# Nanobody substitutions against ribonuclease VapC

The target is ribonuclease VapC from Mesorhizobium.

Target sequence: MSLFIDASAVVALLRPEPTAGELAARMDAHGGPFFISAIVRFETAMALARSKTPLPSPIQPAAVAKANAAVDRFVQDLGIGEVLISAEVGRLAIEAARSYGKGVDSPAQLNMGDCFSYACCKAYNLALLYTGQDFKKTDIG

Starting nanobody, numbered sequentially along the chain: QLQLVESGGGLVQAGGSMRLSCAASRNSGGDWVGWHRQAPGKQRELVAKIGVSFRYRADSVKGRFTISRDNTKNTVYLQMNSLKVEDTAVYYCAAFDGQTLEMYWGQGTQVTVSS

Computed backbone of the complex, before any changes:
């Protein structure tokens, strides 16, 4: 089964966070192919850009550009494919929000980005790589 | 900020072997470390790169060079075997740091391959 990489994992790899080594080992054992969505790209770029400029200061436009370049390099180096955010993915993301969303106070507490990562996995029959606790309380966790 | 120090360069006869080391001042470059080289009069080129589940080697060094890392020492190695005169260059290591969003470069180490 091909692997979809959630923004939580991409950020952990690129920052890096203490979990980066374990995530890298899981990707190496899997061997690919690997996929992201446009939302994963966006969330990753914004999270990296924020790392340079802690709140309450605004993120600098240059930081966003550098963060996007880092995501591009990551995608290119690993040959990562991009799956489309189709109408079906959108409907599945709403269903994920209903079942697991922060807005319905689900124990899983999925945010918008999580719901779309979940939806991409369902729509395209992909396994999920992530870090943290969010997806553990879902049927794909 | 992040400092990279190359070592292991020097003079070697063609056909010989050499191992370069790139030591990082902290654990931030180990996931995305590349070796580049610049021969006299030429542009700097990527030779090998090691990432989270990814290893790259340029076609010109495939089968001869191996990249590896020791995360306990924050060090990345370039093992160079079957060296050729055309491998003569200054070798630089570079790493990306996701907290500063910058590429960091070492000062370089000279590798000279004599015939």
């Amino acid at each position: 089964m091909s692997l979809f990489i959630d923004a939580s994992a991409v950020v952990a790899l690129l920052r890096p966070e203490p979990t980066a080594g374990e995530l890298a080992a899981r990707m190496d054992a899997h061997g690919g192919p690997f996929f992201i969505s446009a939302i994963v790209r966006f969330e990753t770029a914004m999270a990296l850009a924020r790392s340079k400029t802690p709140l309450p200061s605004p993120i600098q436009p240059a930081a966003v550009a550098k963060a996007n370049a880092a995501v591009d390099r990551f995608v290119q180096d690993l040959g990562i494919g991009e799956v489309l955010i189709s109408a079906e993915v959108g409907r599945l993301a709403i269903e994920a929000a209903r079942s697991y969303g922060k807005g319905v106070d689900s124990p899983a507490q999925l945010n918008m980005g999580d719901c779309f990562s979940y939806a991409c996995c369902k729509a395209y029959n992909l396994a999920l790589l992530y870090t943290g606790q969010d997806f553990k309380k879902t049927d794909i966790g | 900020q992040l400092q990279l120090v190359e070592s292991g360069g020097g003079l070697v006869q063609a056909g010989g072997s050499m191992r370069l080391s790139c030591a990082a001042s902290r654990n931030s470059g180990g996931d995305w470390v590349g070796w580049h080289r610049q021969a006299p009069g030429k542009q700097r080129e990527l030779v090998a790169k090691i990432g989270v589940s990814f290893r790259y080697r340029a076609d010109s060094v495939k089968g001869r060079f191996t990249i590896s890392r020791d995360n306990t020492k924050n060090t990345v190695y370039l093992q160079m075997n079957s060296l050729k005169v055309e491998d003569t260059a200054v070798y630089y290591c570079a790493a990306f740091d996701g907290q500063t969003l910058e590429m960091y470069w070492g000062q370089g180490t000279q590798v000279t391959v004599s015939s």

All structures and binding outcomes here are computed by a model rather than measured.

## 1. Leu101→Phe

Leu101→Phe, in the nanobody's CDR3, makes predicted binding much weaker than that of the starting design, which remains the baseline. The leucine lies against the target's helical residues Leu48, Lys52, Ala63, Lys66 and Ala67, whereas the mutant cannot be placed reliably. A rigid ring may suit this surface less well than a branched aliphatic chain.

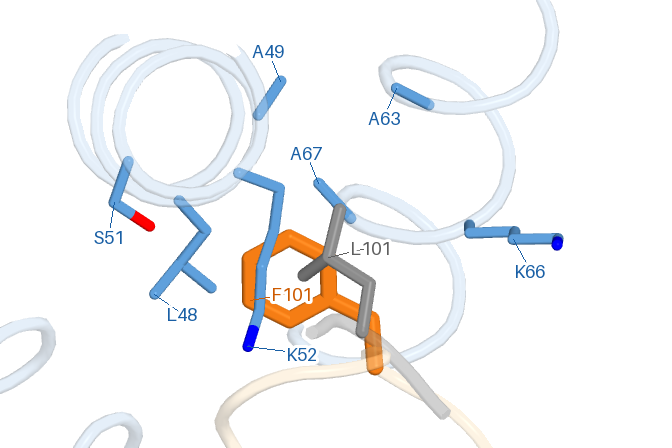
Leu101→Phe near target Leu48, Lys52, Ala63, Lys66 and Ala67, with the old side chain gray, the new one orange and target residues blue. Each close-up shows one of several predicted models, with close polar atoms joined by dashes; the text counts only contacts that most of the models share.

## 2. Phe96→Ile

The CDR3 mutant Phe96→Ile scores far below the baseline. Phe96 rests on target Ala70, and with isoleucine the model finds no convincing binding arrangement. Hydrophobicity alone seems insufficient, and the ring's reach or flat face may matter.

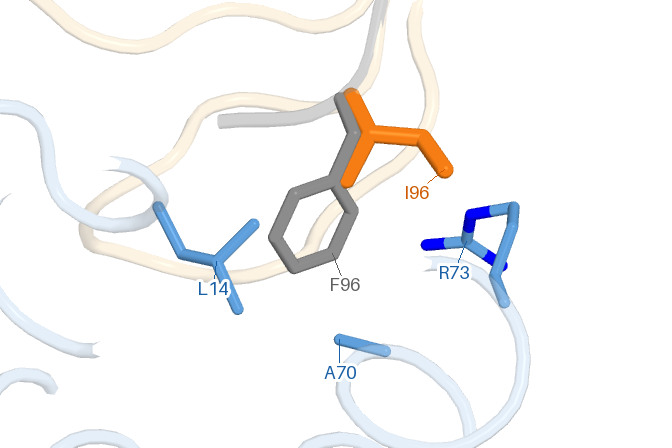
Phe96→Ile laid onto the earlier pose, beside target Leu14, Ala70 and Arg73.

## 3. Gly51→Leu

Gly51→Leu, in CDR2, is predicted to boost binding greatly and becomes the new baseline. Glycine makes no consistent contact, while leucine reaches target Leu13. Nearby, binder Phe54 gains contacts with target Ala24, Met27 and Phe34, although binder Gln99 stops packing against target Arg15. The benefit plausibly comes from both covering a nonpolar spot and seating the loop better.

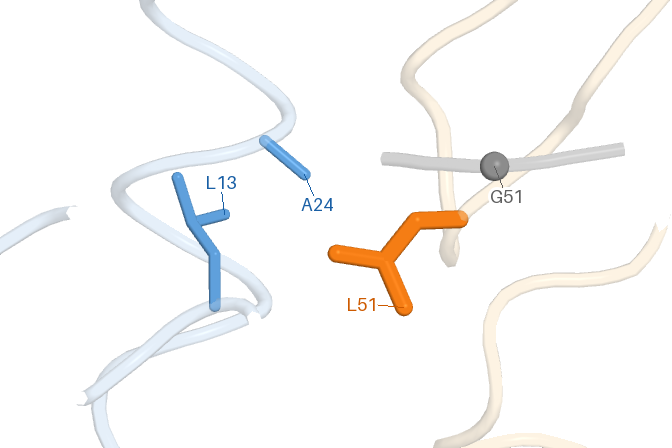
Gly51→Leu with target Leu13 and Ala24.

## 4. Gly30→Phe/Phe54→Thr

Gly30→Phe/Phe54→Thr, spanning CDR1 and CDR2, is strongly disfavored by the calculation. In the baseline, Phe54 contacts target Ala24, Met27, Asp28, Phe34 and Leu78; threonine only grazes Asp77 and Leu78, and the nanobody shifts. Gly30 brushes target Pro16, while Phe30 finds no regular partner. Losing the ring at 54 is a likely cause, but this pair cannot separate the effects.

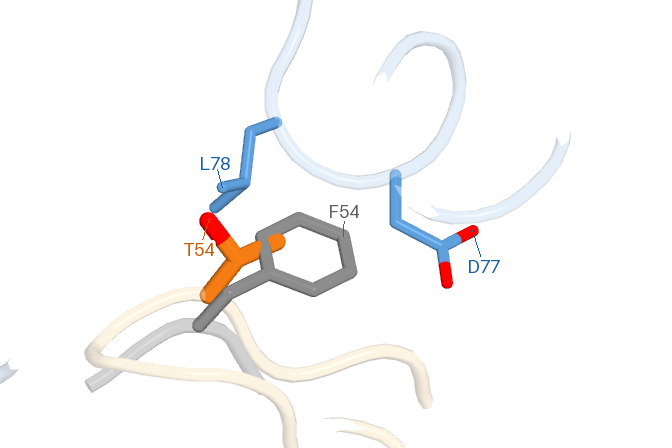
Phe54→Thr near target Asp77 and Leu78, with the old binder laid onto the new pose.

## 5. Gly98→Gln

With Gly98→Gln in CDR3, the nanobody is much less likely to bind, by the model. Glycine only skims target Leu14 and Arg15, yet replacing it leaves no dependable pose. The loop may need glycine's small size or backbone freedom here.

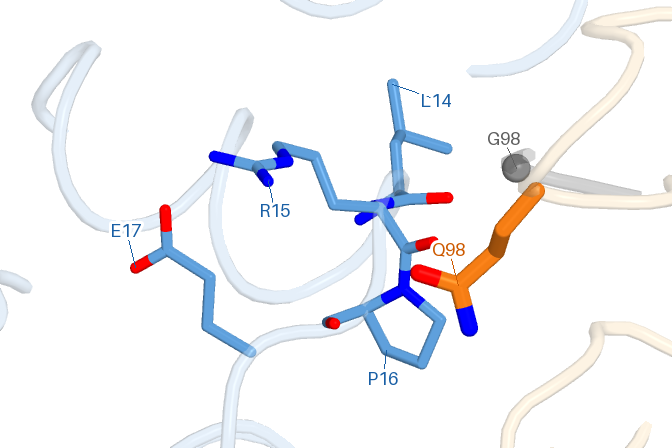
Gly98→Gln laid onto the earlier pose, beside target Leu14, Arg15, Pro16 and Glu17.

## 6. Phe54→Thr/Gly98→Phe

Phe54→Thr/Gly98→Phe, in CDR2 and CDR3, scores far below the baseline. It removes a well-packed ring and adds bulk beside target Leu14 and Arg15. The modelled complex is too uncertain to show new contacts, and either substitution could be responsible.

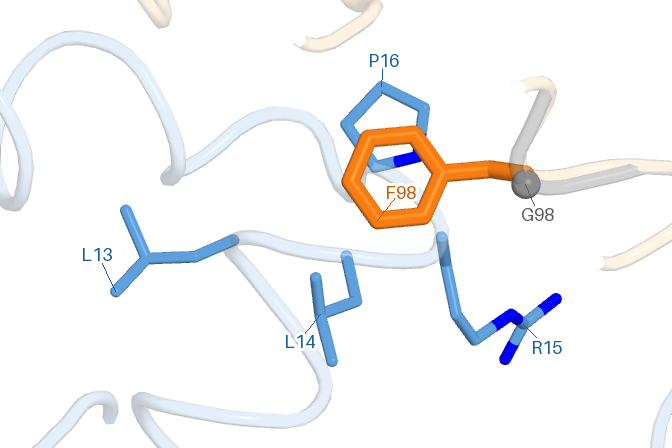
Gly98→Phe laid onto the earlier pose, near target Leu13, Leu14, Arg15 and Pro16.

## 7. Tyr56→Asn

Tyr56→Asn, in CDR2, is predicted to diminish binding sharply. Tyrosine leans on target Asp77 and Leu78, whereas asparagine hydrogen-bonds to the Asp77 backbone. Binder Trp32 also trades its contact with target Leu78 and its hydrogen bond to the Leu13 backbone for packing against Leu14 and Arg73. The new polar contact apparently cannot replace the aromatic surface.

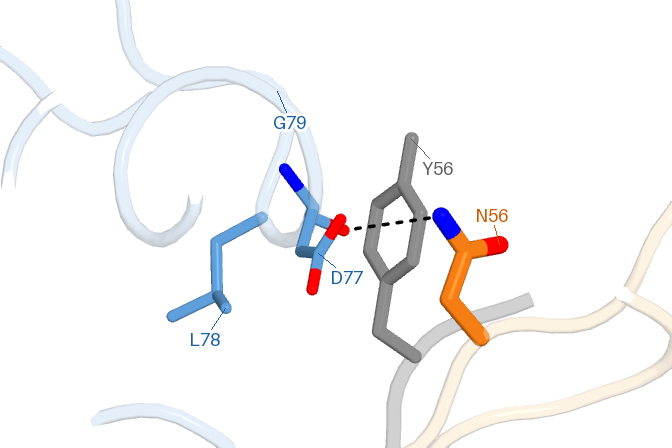
Tyr56→Asn with target Asp77, Leu78 and Gly79.

## 8. Thr100→Glu/Leu101→Glu

For the CDR3 pair Thr100→Glu/Leu101→Glu, predicted binding is much weaker. Thr100 has little contact, while Glu100 hydrogen-bonds through its backbone to target Lys66. Glu101 stays against target Lys52 and Lys66 but loses leucine's contacts with Leu48 and Ala67. Neither acid forms a salt bridge with these lysines, so the mutant may sacrifice nonpolar packing for little electrostatic return.

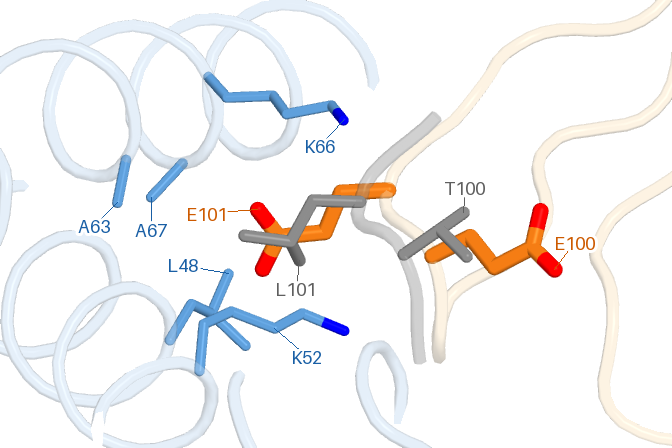
Thr100→Glu/Leu101→Glu near target Leu48, Lys52, Lys66 and Ala67.

## 9. Leu51→Asp

Leu51→Asp, in CDR2, is heavily disfavored by the calculation. Leucine touches target Leu13, whereas the aspartate mutant has no trustworthy placement. Leucine now outperforms both glycine and aspartate, suggesting that the site rewards nonpolar surface rather than just any side chain.

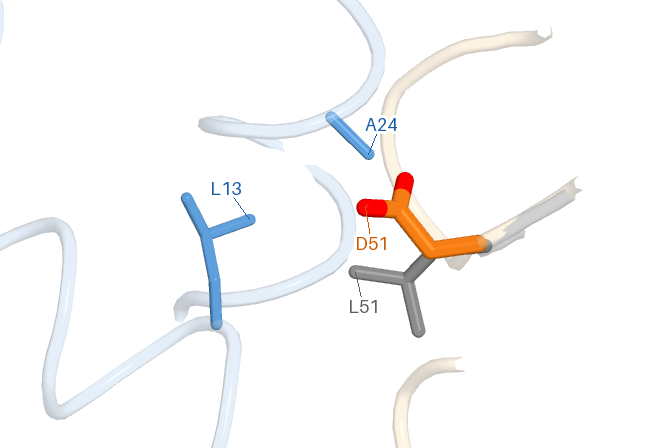
Leu51→Asp laid onto the earlier pose, beside target Leu13 and Ala24.

## 10. Phe54→Tyr

Phe54→Tyr, in CDR2, scores below the baseline. Both rings contact target Ala24, Met27, Asp28, Phe34 and Leu78. However, hydrogen bonds from binder Trp32 to target Leu13 and from binder Arg55 to target Asp28 disappear, despite some added packing elsewhere. The hydroxyl may sit awkwardly in this mostly nonpolar patch.

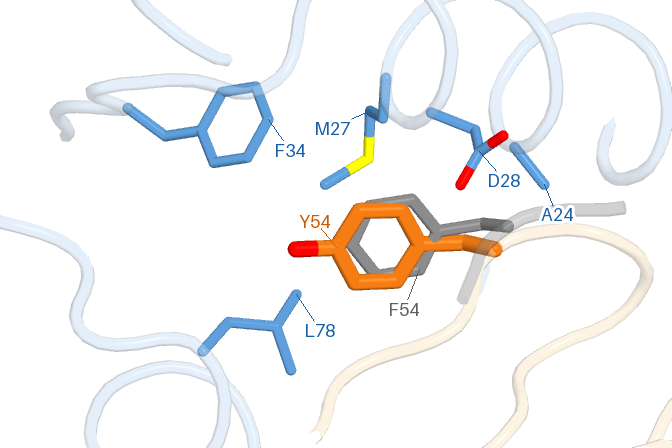
Phe54→Tyr among target Ala24, Met27, Asp28, Phe34 and Leu78.

## 11. Thr100→Ser/Leu101→Phe

Thr100→Ser/Leu101→Phe, in CDR3, leaves predicted binding far weaker. Local contacts do not explain this: serine skims target Lys52 and Lys66 as threonine does, and phenylalanine keeps leucine's partners. Farther away, binder Trp32 changes contacts and loses its hydrogen bond to target Leu13. Mutant 1 makes Phe101 the likelier cause.

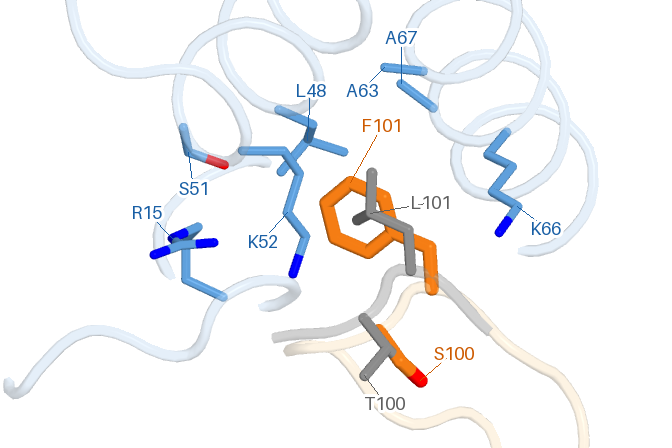
Thr100→Ser/Leu101→Phe near target Leu48, Lys52, Lys66 and Ala67.

## 12. Phe54→Thr

Phe54→Thr alone is predicted to diminish binding greatly. Of the ring's broad contacts, only a faint touch on target Leu78 survives. The nanobody shifts, and its Trp32 and framework Leu46 lose contact with target Leu78 and Asp77, respectively. This substitution could by itself account for mutants 4 and 6, and it points to Phe54 as a CDR2 anchor.

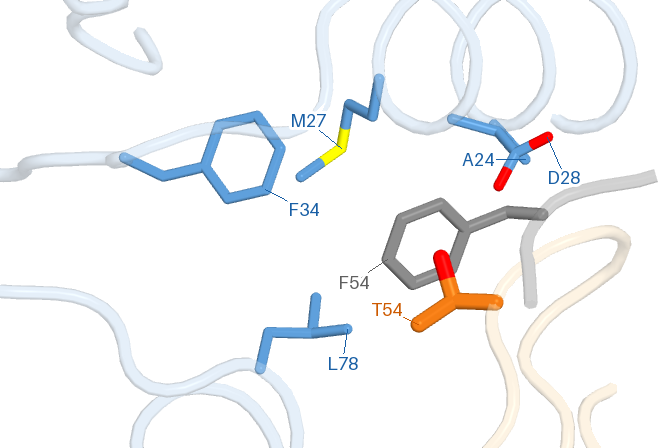
Phe54→Thr with target Ala24, Met27, Asp28, Phe34 and Leu78.

## 13. Val52→Phe/Thr100→Arg

With Val52→Phe/Thr100→Arg, in CDR2 and CDR3, predicted binding is stronger, and both join Leu51 in the baseline. Valine contacts only target Gly21, while phenylalanine covers Ala20, Gly21 and Ala24, small helical residues that plausibly leave room for a ring.

Position 100 goes from glancing contact to a hydrogen bond with target Lys52, made through the arginine's backbone rather than its charged group. Binder Gln99 also gains a backbone-to-backbone hydrogen bond with target Arg15. Neither substitution is tested alone, so the gain belongs to the pair.

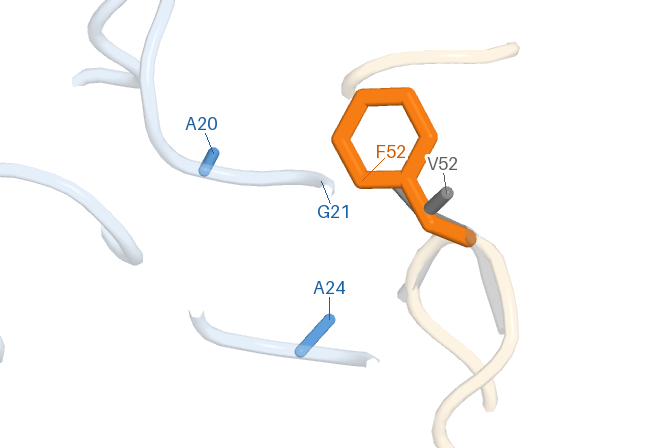
Val52→Phe with target Ala20, Gly21 and Ala24.

## 14. Gly30→Phe/Gly98→Phe

Gly30→Phe/Gly98→Phe, in CDR1 and CDR3, scores far below the new baseline. Both glycines touch the target only lightly. Phe30 again finds no lasting contact, while Phe98 settles against target Leu14 and Ala70. Meanwhile, binder Phe96 loses target Leu14, and binder Trp32 loses target Leu13. The ring at 98 may displace useful contacts, though Phe30 could also contribute.

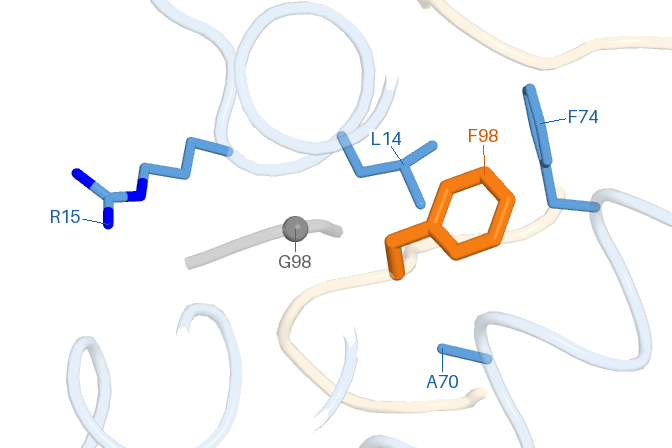
Gly98→Phe near target Leu14, Arg15, Ala70 and Phe74.

## 15. Phe54→Thr/Gly98→Phe

Phe54→Thr/Gly98→Phe, repeated on the current baseline, is much less likely to bind, by the model. As in mutant 6, no reliable complex emerges. Phe52 and Arg100 apparently cannot offset replacing both the CDR2 anchor and the CDR3 glycine.

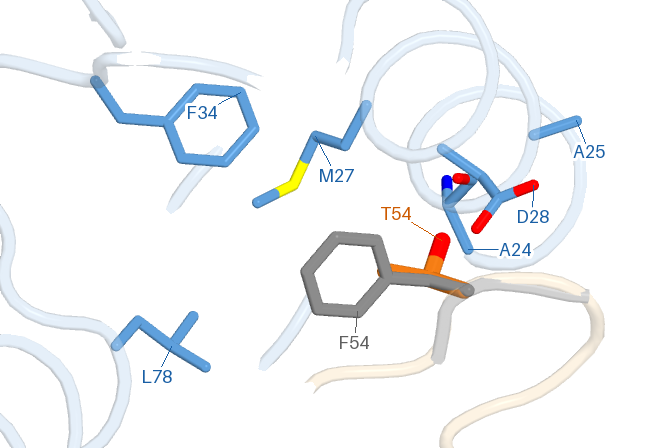
Phe54→Thr laid onto the earlier pose, near target Ala24, Met27, Asp28, Phe34 and Leu78.

## 16. Tyr56→Asn/Gln99→Ser

Tyr56→Asn/Gln99→Ser, in CDR2 and CDR3, is disfavored by the calculation. Asn56 again exchanges packing against target Leu78 for a hydrogen bond to the Asp77 backbone. Gln99 hydrogen-bonds to the backbone of target Arg15, whereas serine merely brushes Arg15 and Lys52. Both losses may matter, but only Asn56 has been tested separately.

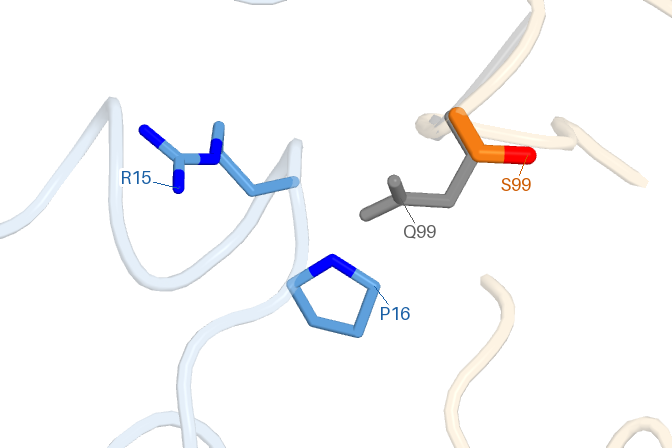
Gln99→Ser beside target Arg15 and Pro16.

## What the predictions favor

The best design carries Gly51→Leu/Val52→Phe/Thr100→Arg. It scores far above the start, and its interface is modelled with confidence.

Final sequence: QLQLVESGGGLVQAGGSMRLSCAASRNSGGDWVGWHRQAPGKQRELVAKILFSFRYRADSVKGRFTISRDNTKNTVYLQMNSLKVEDTAVYYCAAFDGQRLEMYWGQGTQVTVSS

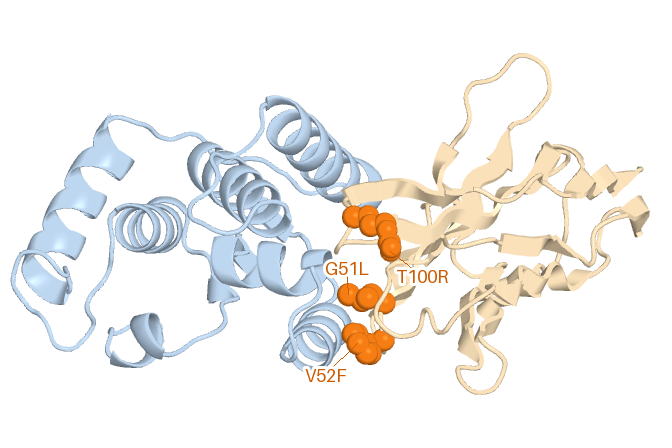
The final complex, with the target pale blue, the binder pale orange and the side chains of Leu51, Phe52 and Arg100 as orange spheres.

The predictions favor a hydrophobic CDR2 against the target's helices. Binder Leu51 covers target Leu13 and Ala24, binder Phe54 occupies the patch around target Met27, Phe34 and Leu78, and binder Tyr56 adds a ring against that same Leu78. Binder Phe52, lying over target Ala20, Gly21 and Ala24, is favored when paired with Arg100.

In CDR3, the model prefers aromatic Phe96 against target Leu14 and Ala70, glycine at 98, and aliphatic Leu101 against target Leu48, Lys52, Lys66 and Ala67. Binder Trp32 packs against target Leu13, Phe74 and Leu78, and binder Lys49 and Glu102 form salt bridges with target Asp77 and Lys66, respectively, though no mutant tests these positions.

The calculations argue against aspartate at 51, threonine or even tyrosine at 54, asparagine at 56, isoleucine at 96, added bulk at 98, phenylalanine at 101, and paired acids at 100 and 101. Overall, they favor nonpolar side chains shaped to each patch, with the surrounding backbone hydrogen bonds preserved.